The starting design is a nanobody (VHH) modelled against a DUF4625 domain-containing protein from a Bacteroidota bacterium. Residues are numbered sequentially along each chain, not by an antibody scheme.

Target: MKKFIPLISILTIIAFSCAKDQKATIRFCDFISLNEPCIGESTEFPVKSKVWVLLKLNTPSNGETITGNLYALNGNKKVFIGAQDFKLDPGESYAIDYMVFNDRGEFMVEFINEEGNSLVKKRIKIL

Starting design: DVQLQASGGGSVQAGGSLRLSCVASQNLPIYAFLGWYRQVPGSQRERVALINLGRPSYAGSVEGRFTISRDNAKNSIYLQMNNLKPEDSAVYYCRAKADGEYWGQGTQVTVSS

This is the structural model for those sequences.
Amino acid sequence: MKKFIPLISILTIIAFSCAKDQKATIRFCDFISLNEPCIGESTEFPVKSKVWVLLKLNTPSNGETITGNLYALNGNKKVFIGAQDFKLDPGESYAIDYMVFNDRGEFMVEFINEEGNSLVKKRIKIL
Amino acid sequence: DVQLQASGGGSVQAGGSLRLSCVASQNLPIYAFLGWYRQVPGSQRERVALINLGRPSYAGSVEGRFTISRDNAKNSIYLQMNNLKPEDSAVYYCRAKADGEYWGQGTQVTVSS
């Protein structure tokens, strides 16, 4: 249920990110349709709300598994909370799932390829 | 600063078995990707087996013959290699990847016909 019909040419968003080495993007949304776009996109969400997580690969999948790690951020410390695997069929560029955060605070979502190399990471604040 | 120490290599006849060990100098995060790579002179280092969060994966050429495992209490990973073939001869390197990337010094495996 995490696979979508390929497709959507996204319109380029001018990003001010300094992360030149990223090979993917993360968007956090209130809601997401099968055809995009990400609705209610934000980096801040209420506790116990459903937060949709959209991963877009800059290069279509070759069929490898991608691992999504969740960390809580406490000052300079990163505390591992959990992980979830995403398998994209070859040629797919998007993966979508949701998260529900039961605690307030700052968190980080990181997607990692099969060799353990980071593809992208993004912070999210739960109010 | 994490150091990885690989051991367990040696010489064995085809069809034999070896068990490689790799010990980390300090605790690695449970989300770390740990694994074994191998290299013959003049070739690129190739992935053999990985383990992450209890989930192993293998190169097609070793699947069904090799088993990777992790012992968190001992900060160690292992590679059980069964039914060895001459094509498995290589230097085997363990790798740990989390916030940093660390490699062991390598251990030679030689499989004779």

On the target's strands, binder I30 and Y31 in CDR1 and L53 in CDR2 gather around F80, with Y31 also touching target Y71. Binder R55 and D99 form salt bridges with target D85 and K78, respectively. Binder F33, R47, L50, R95 and K97 meet a target loop running from E114 to N117.

Every structure here is computed, and every effect on binding is a judgment from how a predicted interface was rated, not a measurement. Each mutant is made from, and compared with, the best design so far.

What happens to binding if we go with Y31T?

Result: It is predicted to weaken. The tyrosine in CDR1 lies against target Y71 and F80, and with threonine the binder has no reliable modelled position. A short side chain probably cannot replace a ring between these aromatic neighbours. Y31 stays.

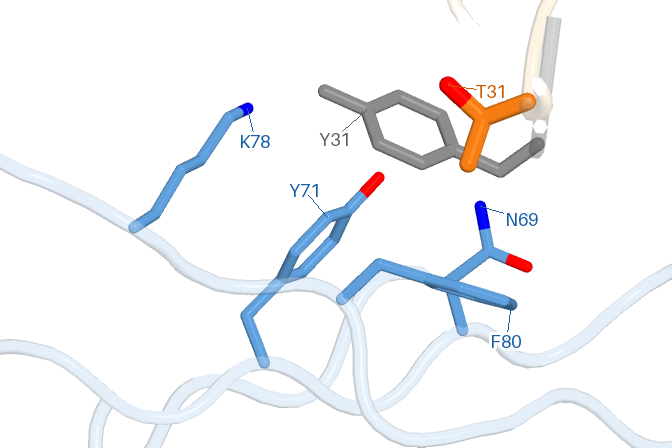
Y31T near target Y71 and F80, with the old side chain gray, the new one orange and target residues blue. Throughout, dashed lines are the polar contacts of just the one model drawn; the text counts only contacts that most of the models share.

What does F33L do to the binding of this nanobody?

Result: It impairs predicted binding. F33 in CDR1 covers target I112, E114, E115 and G116, whereas the leucine mutant cannot be placed with confidence. Leucine is also hydrophobic, so that property alone seems insufficient here. The edit is dropped.

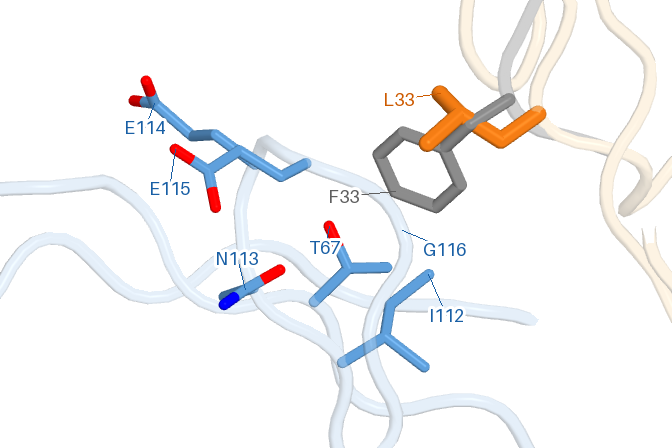
F33L beside target I112, E114, E115 and G116.

Does R95N leave binding intact?

Result: Yes, and it is predicted to improve it. R95 in CDR3 hydrogen-bonds to target N117 and the backbone of E115, while asparagine makes no lasting target contact. Binder K97 takes over the backbone bond and settles against N117, and binder F33 loses touch with E114 and E115. Removing the long arginine may give the lysine room for a better fit. R95N is carried forward.

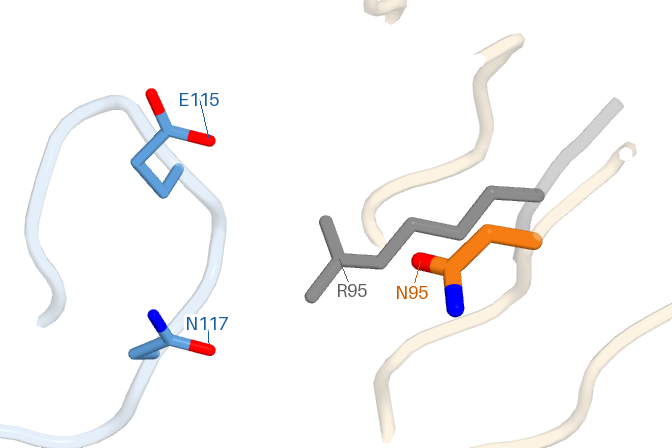
R95N with target E115 and N117.

What is the impact of L53R+R55I on binding strength?

Result: Predicted binding strength increases. In CDR2, position 53 gives up its contact with target F80 to lie against A83 and form a salt bridge with D85. Position 55, which made that bridge before, now only grazes D85. The charge may be better placed at 53, though neither edit can be credited alone. Both are kept.

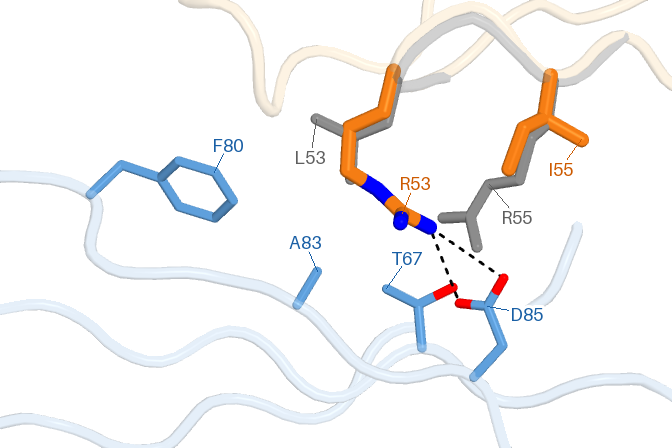
L53R+R55I near target F80, A83 and D85.

How does binding change with Y31F+R53L?

Result: It is expected to get much weaker. Y31 loses its hydroxyl beside target Y71 and F80, R53 loses the charge that pairs with target D85, and no dependable complex emerges. With I55 in place, restoring leucine leaves D85 without either arginine partner. That could explain the drop, but the two edits are not separated, and both are discarded.

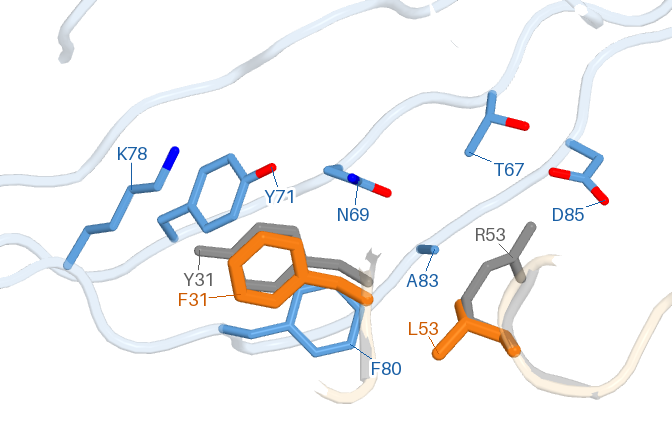
Y31F+R53L laid onto the earlier design's pose, with target Y71, F80, A83 and D85.

What effect does K97N have on binding?

Result: It severely impairs predicted binding. K97 in CDR3 runs along target E115, G116 and N117 and hydrogen-bonds to the E115 backbone. With asparagine, the binder's placement becomes uncertain. Asparagine can donate hydrogen bonds, but probably lacks the reach and positive charge that suit this acidic loop. K97 stays.

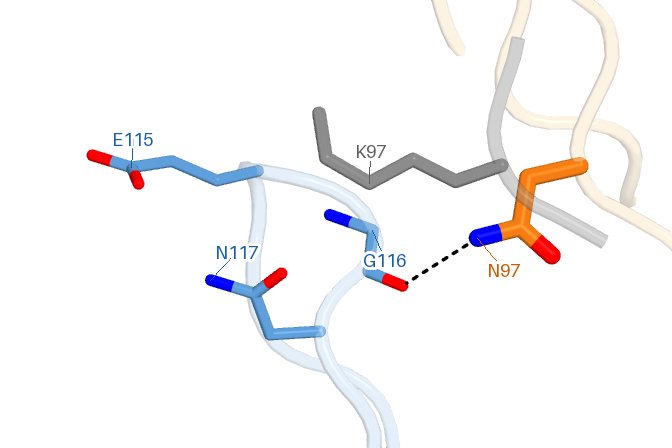
K97N beside target E115, G116 and N117.

Does binding hold up under Y31T, now that N95, R53 and I55 are in place?

Result: No, predicted binding is again impaired. This time the model shows what remains: threonine still touches target F80 but no longer reaches Y71. That supports the idea that the tyrosine helps by spanning both rings, and it is retained.

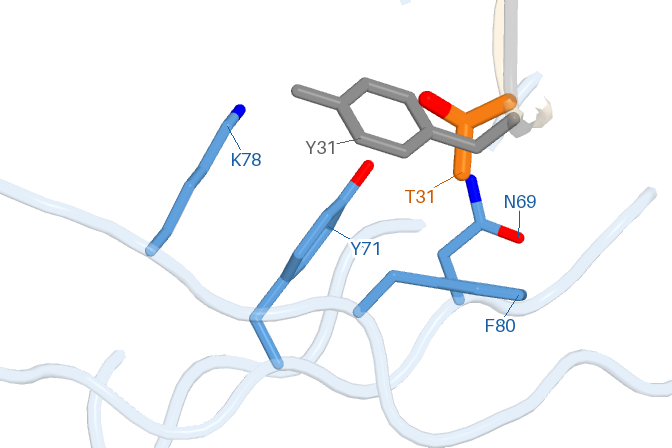
Y31T with target N69, Y71, K78 and F80.

How does R53S affect binding strength?

Result: Predicted strength falls sharply. Arginine rests on target A83 and pairs with D85, while the short, neutral serine yields no trustworthy pose. This single edit shows that the current design depends on R53, probably for its reach and charge. It is not adopted.

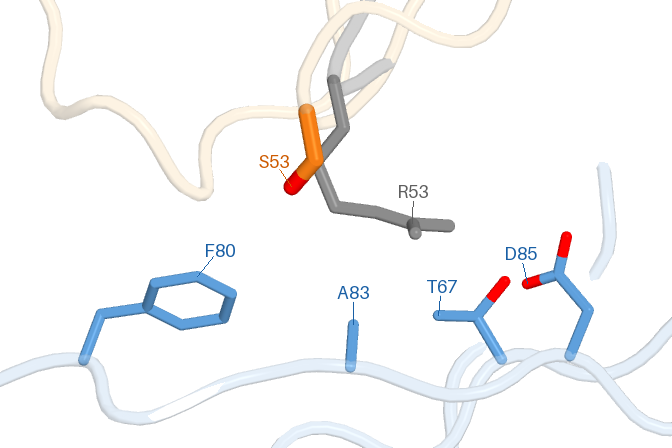
R53S near target A83 and D85.

What happens to binding with F33Q?

Result: It is predicted to become far weaker. F33 now contacts target I112 and G116, and the glutamine mutant finds no convincing position. A polar amide is probably a poor cover for an isoleucine and the exposed backbone of a glycine. The edit is set aside.

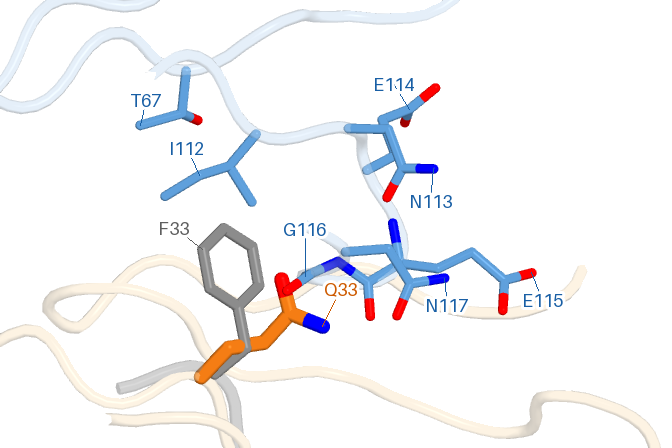
F33Q laid onto the earlier design's pose, near target I112 and G116.

What does F33V do to binding?

Result: It enhances predicted binding. Valine gives up target I112, keeps G116 and adds E115. In the binder's framework, R47 gains salt bridges to target E64 and E114, and Y37 trades a hydrogen bond to E115 for packing against it. A compact hydrophobic side chain may let the acidic loop settle more favorably against the framework. Leucine's earlier loss could reflect its different shape or the different design it was tried in. F33V is carried forward.

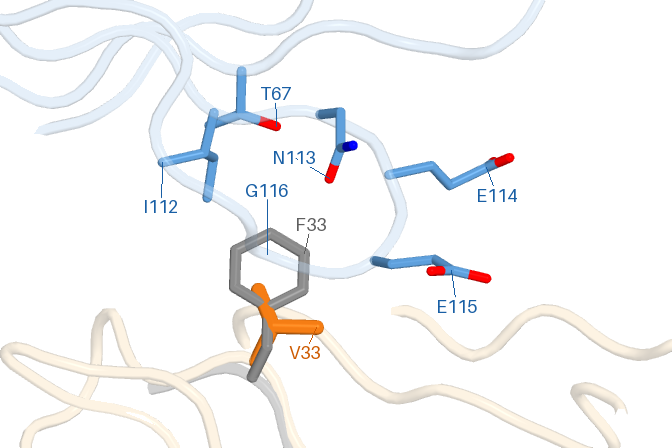
F33V beside target I112, E114, E115 and G116.

Is binding preserved with R53F+K97A?

Result: No, it is predicted to suffer badly. The edits remove the R53 salt bridge to target D85 and the K97 side chain that bonds to the E115 backbone and lies along G116 and N117. The complex can no longer be modelled reliably. Either loss could be responsible, and neither edit is kept.

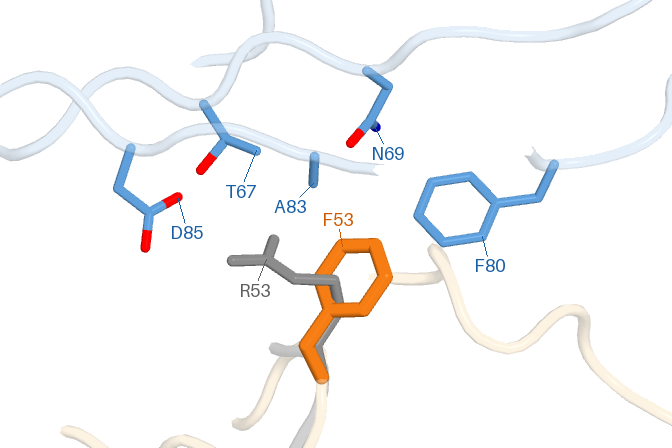
R53F from R53F+K97A, laid onto the earlier design's pose near target A83 and D85.

What is the impact of Y31R on binding strength?

Result: Computed binding strength decreases greatly. Y31 now lies against target K78 as well as Y71 and F80, while arginine leaves the binding position unresolved. It removes the ring and brings a positive charge near the target's lysine, both plausible penalties. Y31 remains.

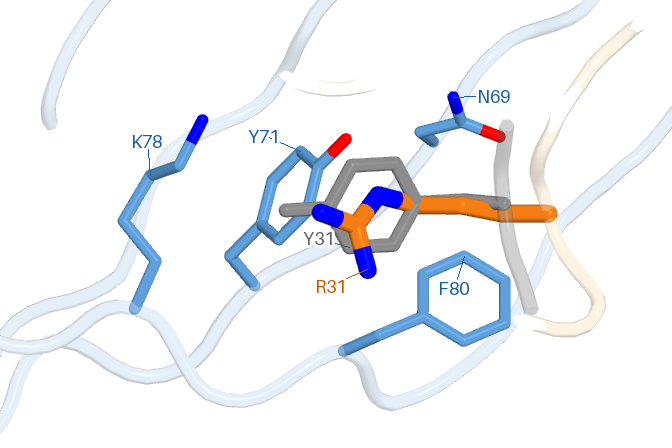
Y31R near target Y71, K78 and F80.

What happens to binding if we choose R53T+D99N?

Result: It is expected to weaken greatly. R53 pairs with target D85, and D99 in CDR3 with target K78. Both replacements are neutral, and the mutant has no credible docked arrangement. Since losing R53 is already costly alone, this says little about D99 itself. Both original residues stay.

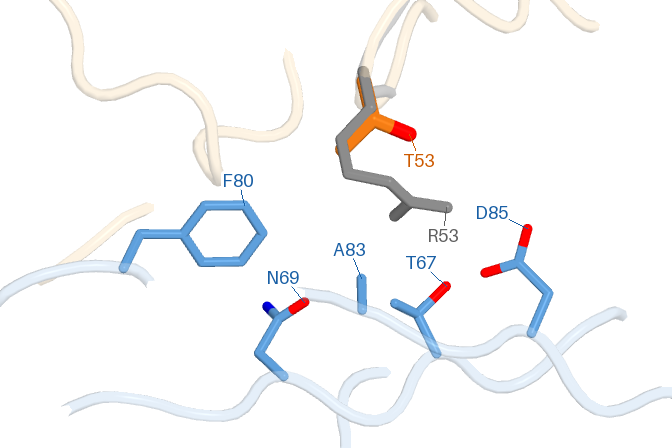
R53T from R53T+D99N, laid onto the earlier design's pose near target A83 and D85.

How does L50N+K97Q affect binding?

Result: It strongly impairs predicted binding. L50 in CDR2 rests against target E114 and E115, and K97 holds the same loop from E115 to N117. With two neutral amides in their place, no clear pose forms. Lost hydrophobic contact and lost charge may both contribute. The pair is discarded.

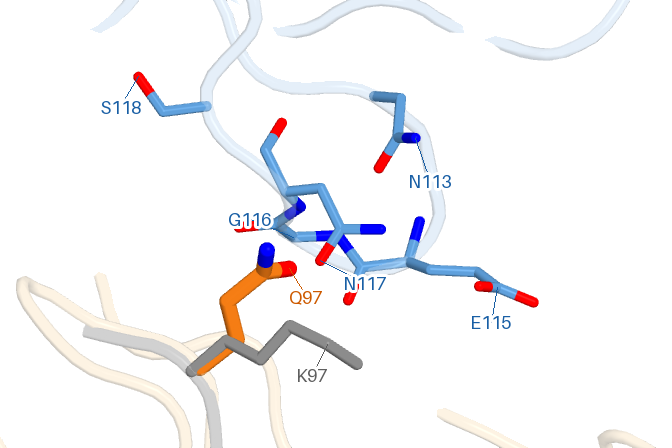
K97Q from L50N+K97Q, laid onto the earlier design's pose beside target E115, G116 and N117.

Does K97V leave binding intact?

Result: No, predicted binding drops steeply. Valine's side chain cannot make the lysine's hydrogen bond to the target E115 backbone, and the binder's position is left in doubt. With K97N, this suggests that neither a short polar nor a short hydrophobic group can replace the long, charged one. K97 is retained.

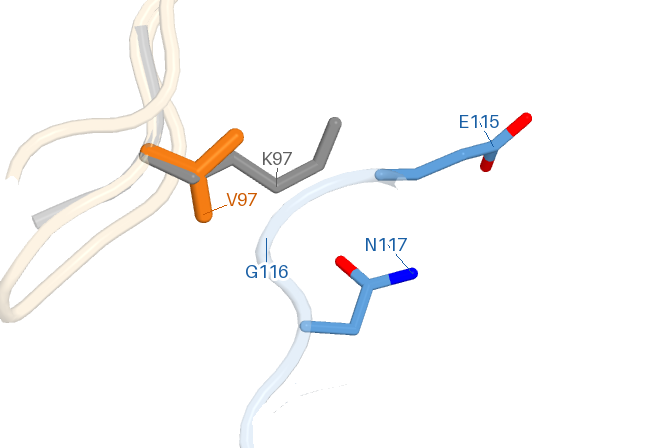
K97V laid onto the earlier design's pose, with target E115, G116 and N117.

What does Y31W+S57N mean for binding strength?

Result: Predicted strength decreases. Tryptophan touches the same target residues as tyrosine, Y71, K78 and F80, and position 57 in CDR2 only brushes target E114 before and after. Yet binder R47 loses its salt bridges to E64 and E114 and its packing on E115. The larger ring may shift the binder, though S57N could also be the cause. Neither is kept.

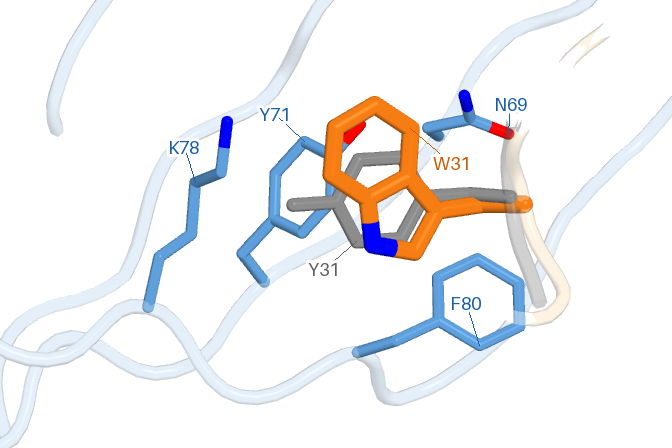
Y31W from Y31W+S57N, near target Y71, K78 and F80.

Where does Y31K+S57D leave binding?

Result: It is predicted to be much weaker. Lysine replaces the ring lying against target Y71, K78 and F80, and aspartate replaces a serine that skims target E114. The model gives no firm placement. Each edit puts a charge near a like charge, so repulsion at either site is plausible. Both are dropped.

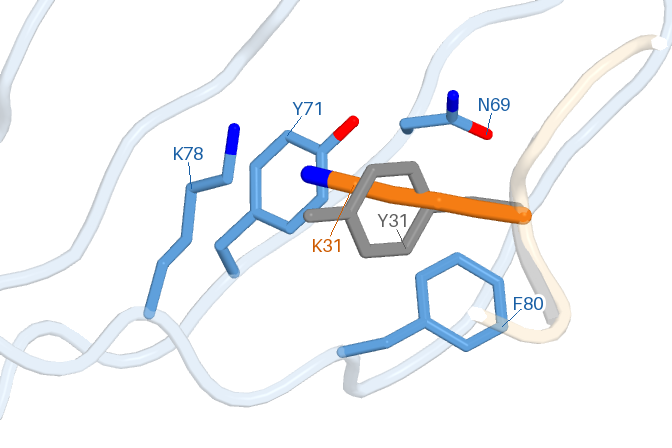
Y31K from Y31K+S57D, laid onto the earlier design's pose near target Y71, K78 and F80.

What does I30L+K97F do to binding?

Result: It greatly impairs predicted binding. Leucine reshapes the CDR1 side chain that touches target F80, and phenylalanine removes the amine that bonds to the target E115 backbone. No reliable pose results. The drop matches the other K97 replacements, so the effect of I30L remains unknown. Neither edit is adopted.

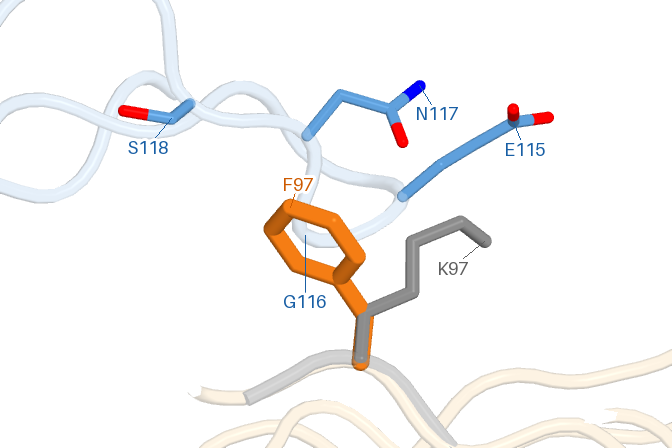
K97F from I30L+K97F, laid onto the earlier design's pose beside target E115, G116 and N117.

The best design overall is F33V+L53R+R55I+R95N. Its predicted binding is far better than the starting design's, although the modelled interface is only moderately confident.

Final design: DVQLQASGGGSVQAGGSLRLSCVASQNLPIYAVLGWYRQVPGSQRERVALINRGIPSYAGSVEGRFTISRDNAKNSIYLQMNNLKPEDSAVYYCNAKADGEYWGQGTQVTVSS

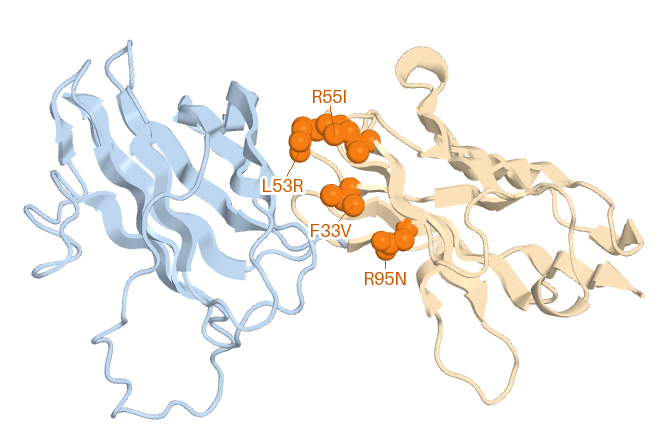
The final complex, with the target pale blue, the binder pale orange and side chains that differ from the start as orange spheres.

On the target's strands, the predictions favor tyrosine at binder position 31, spanning target Y71, K78 and F80, and arginine at 53, reaching over A83 to D85. Binder I30 touches target F80, N52 hydrogen-bonds to T67 and D99 pairs with K78, though none of these three is tested alone.

At the acidic loop, they favor lysine at binder position 97 to bond with the target E115 backbone, asparagine over arginine at 95, and a compact valine at 33. Binder Y37 and L50 add packing, and R47 pairs with target E64, E114 and E115.

The predictions argue against a small or positively charged residue at 31, leucine or glutamine at 33, removing the arginine that faces target D85, and replacing K97 with a neutral side chain. They favor an aromatic ring on the target's aromatic patch and long, well-placed positive side chains at its acidic sites.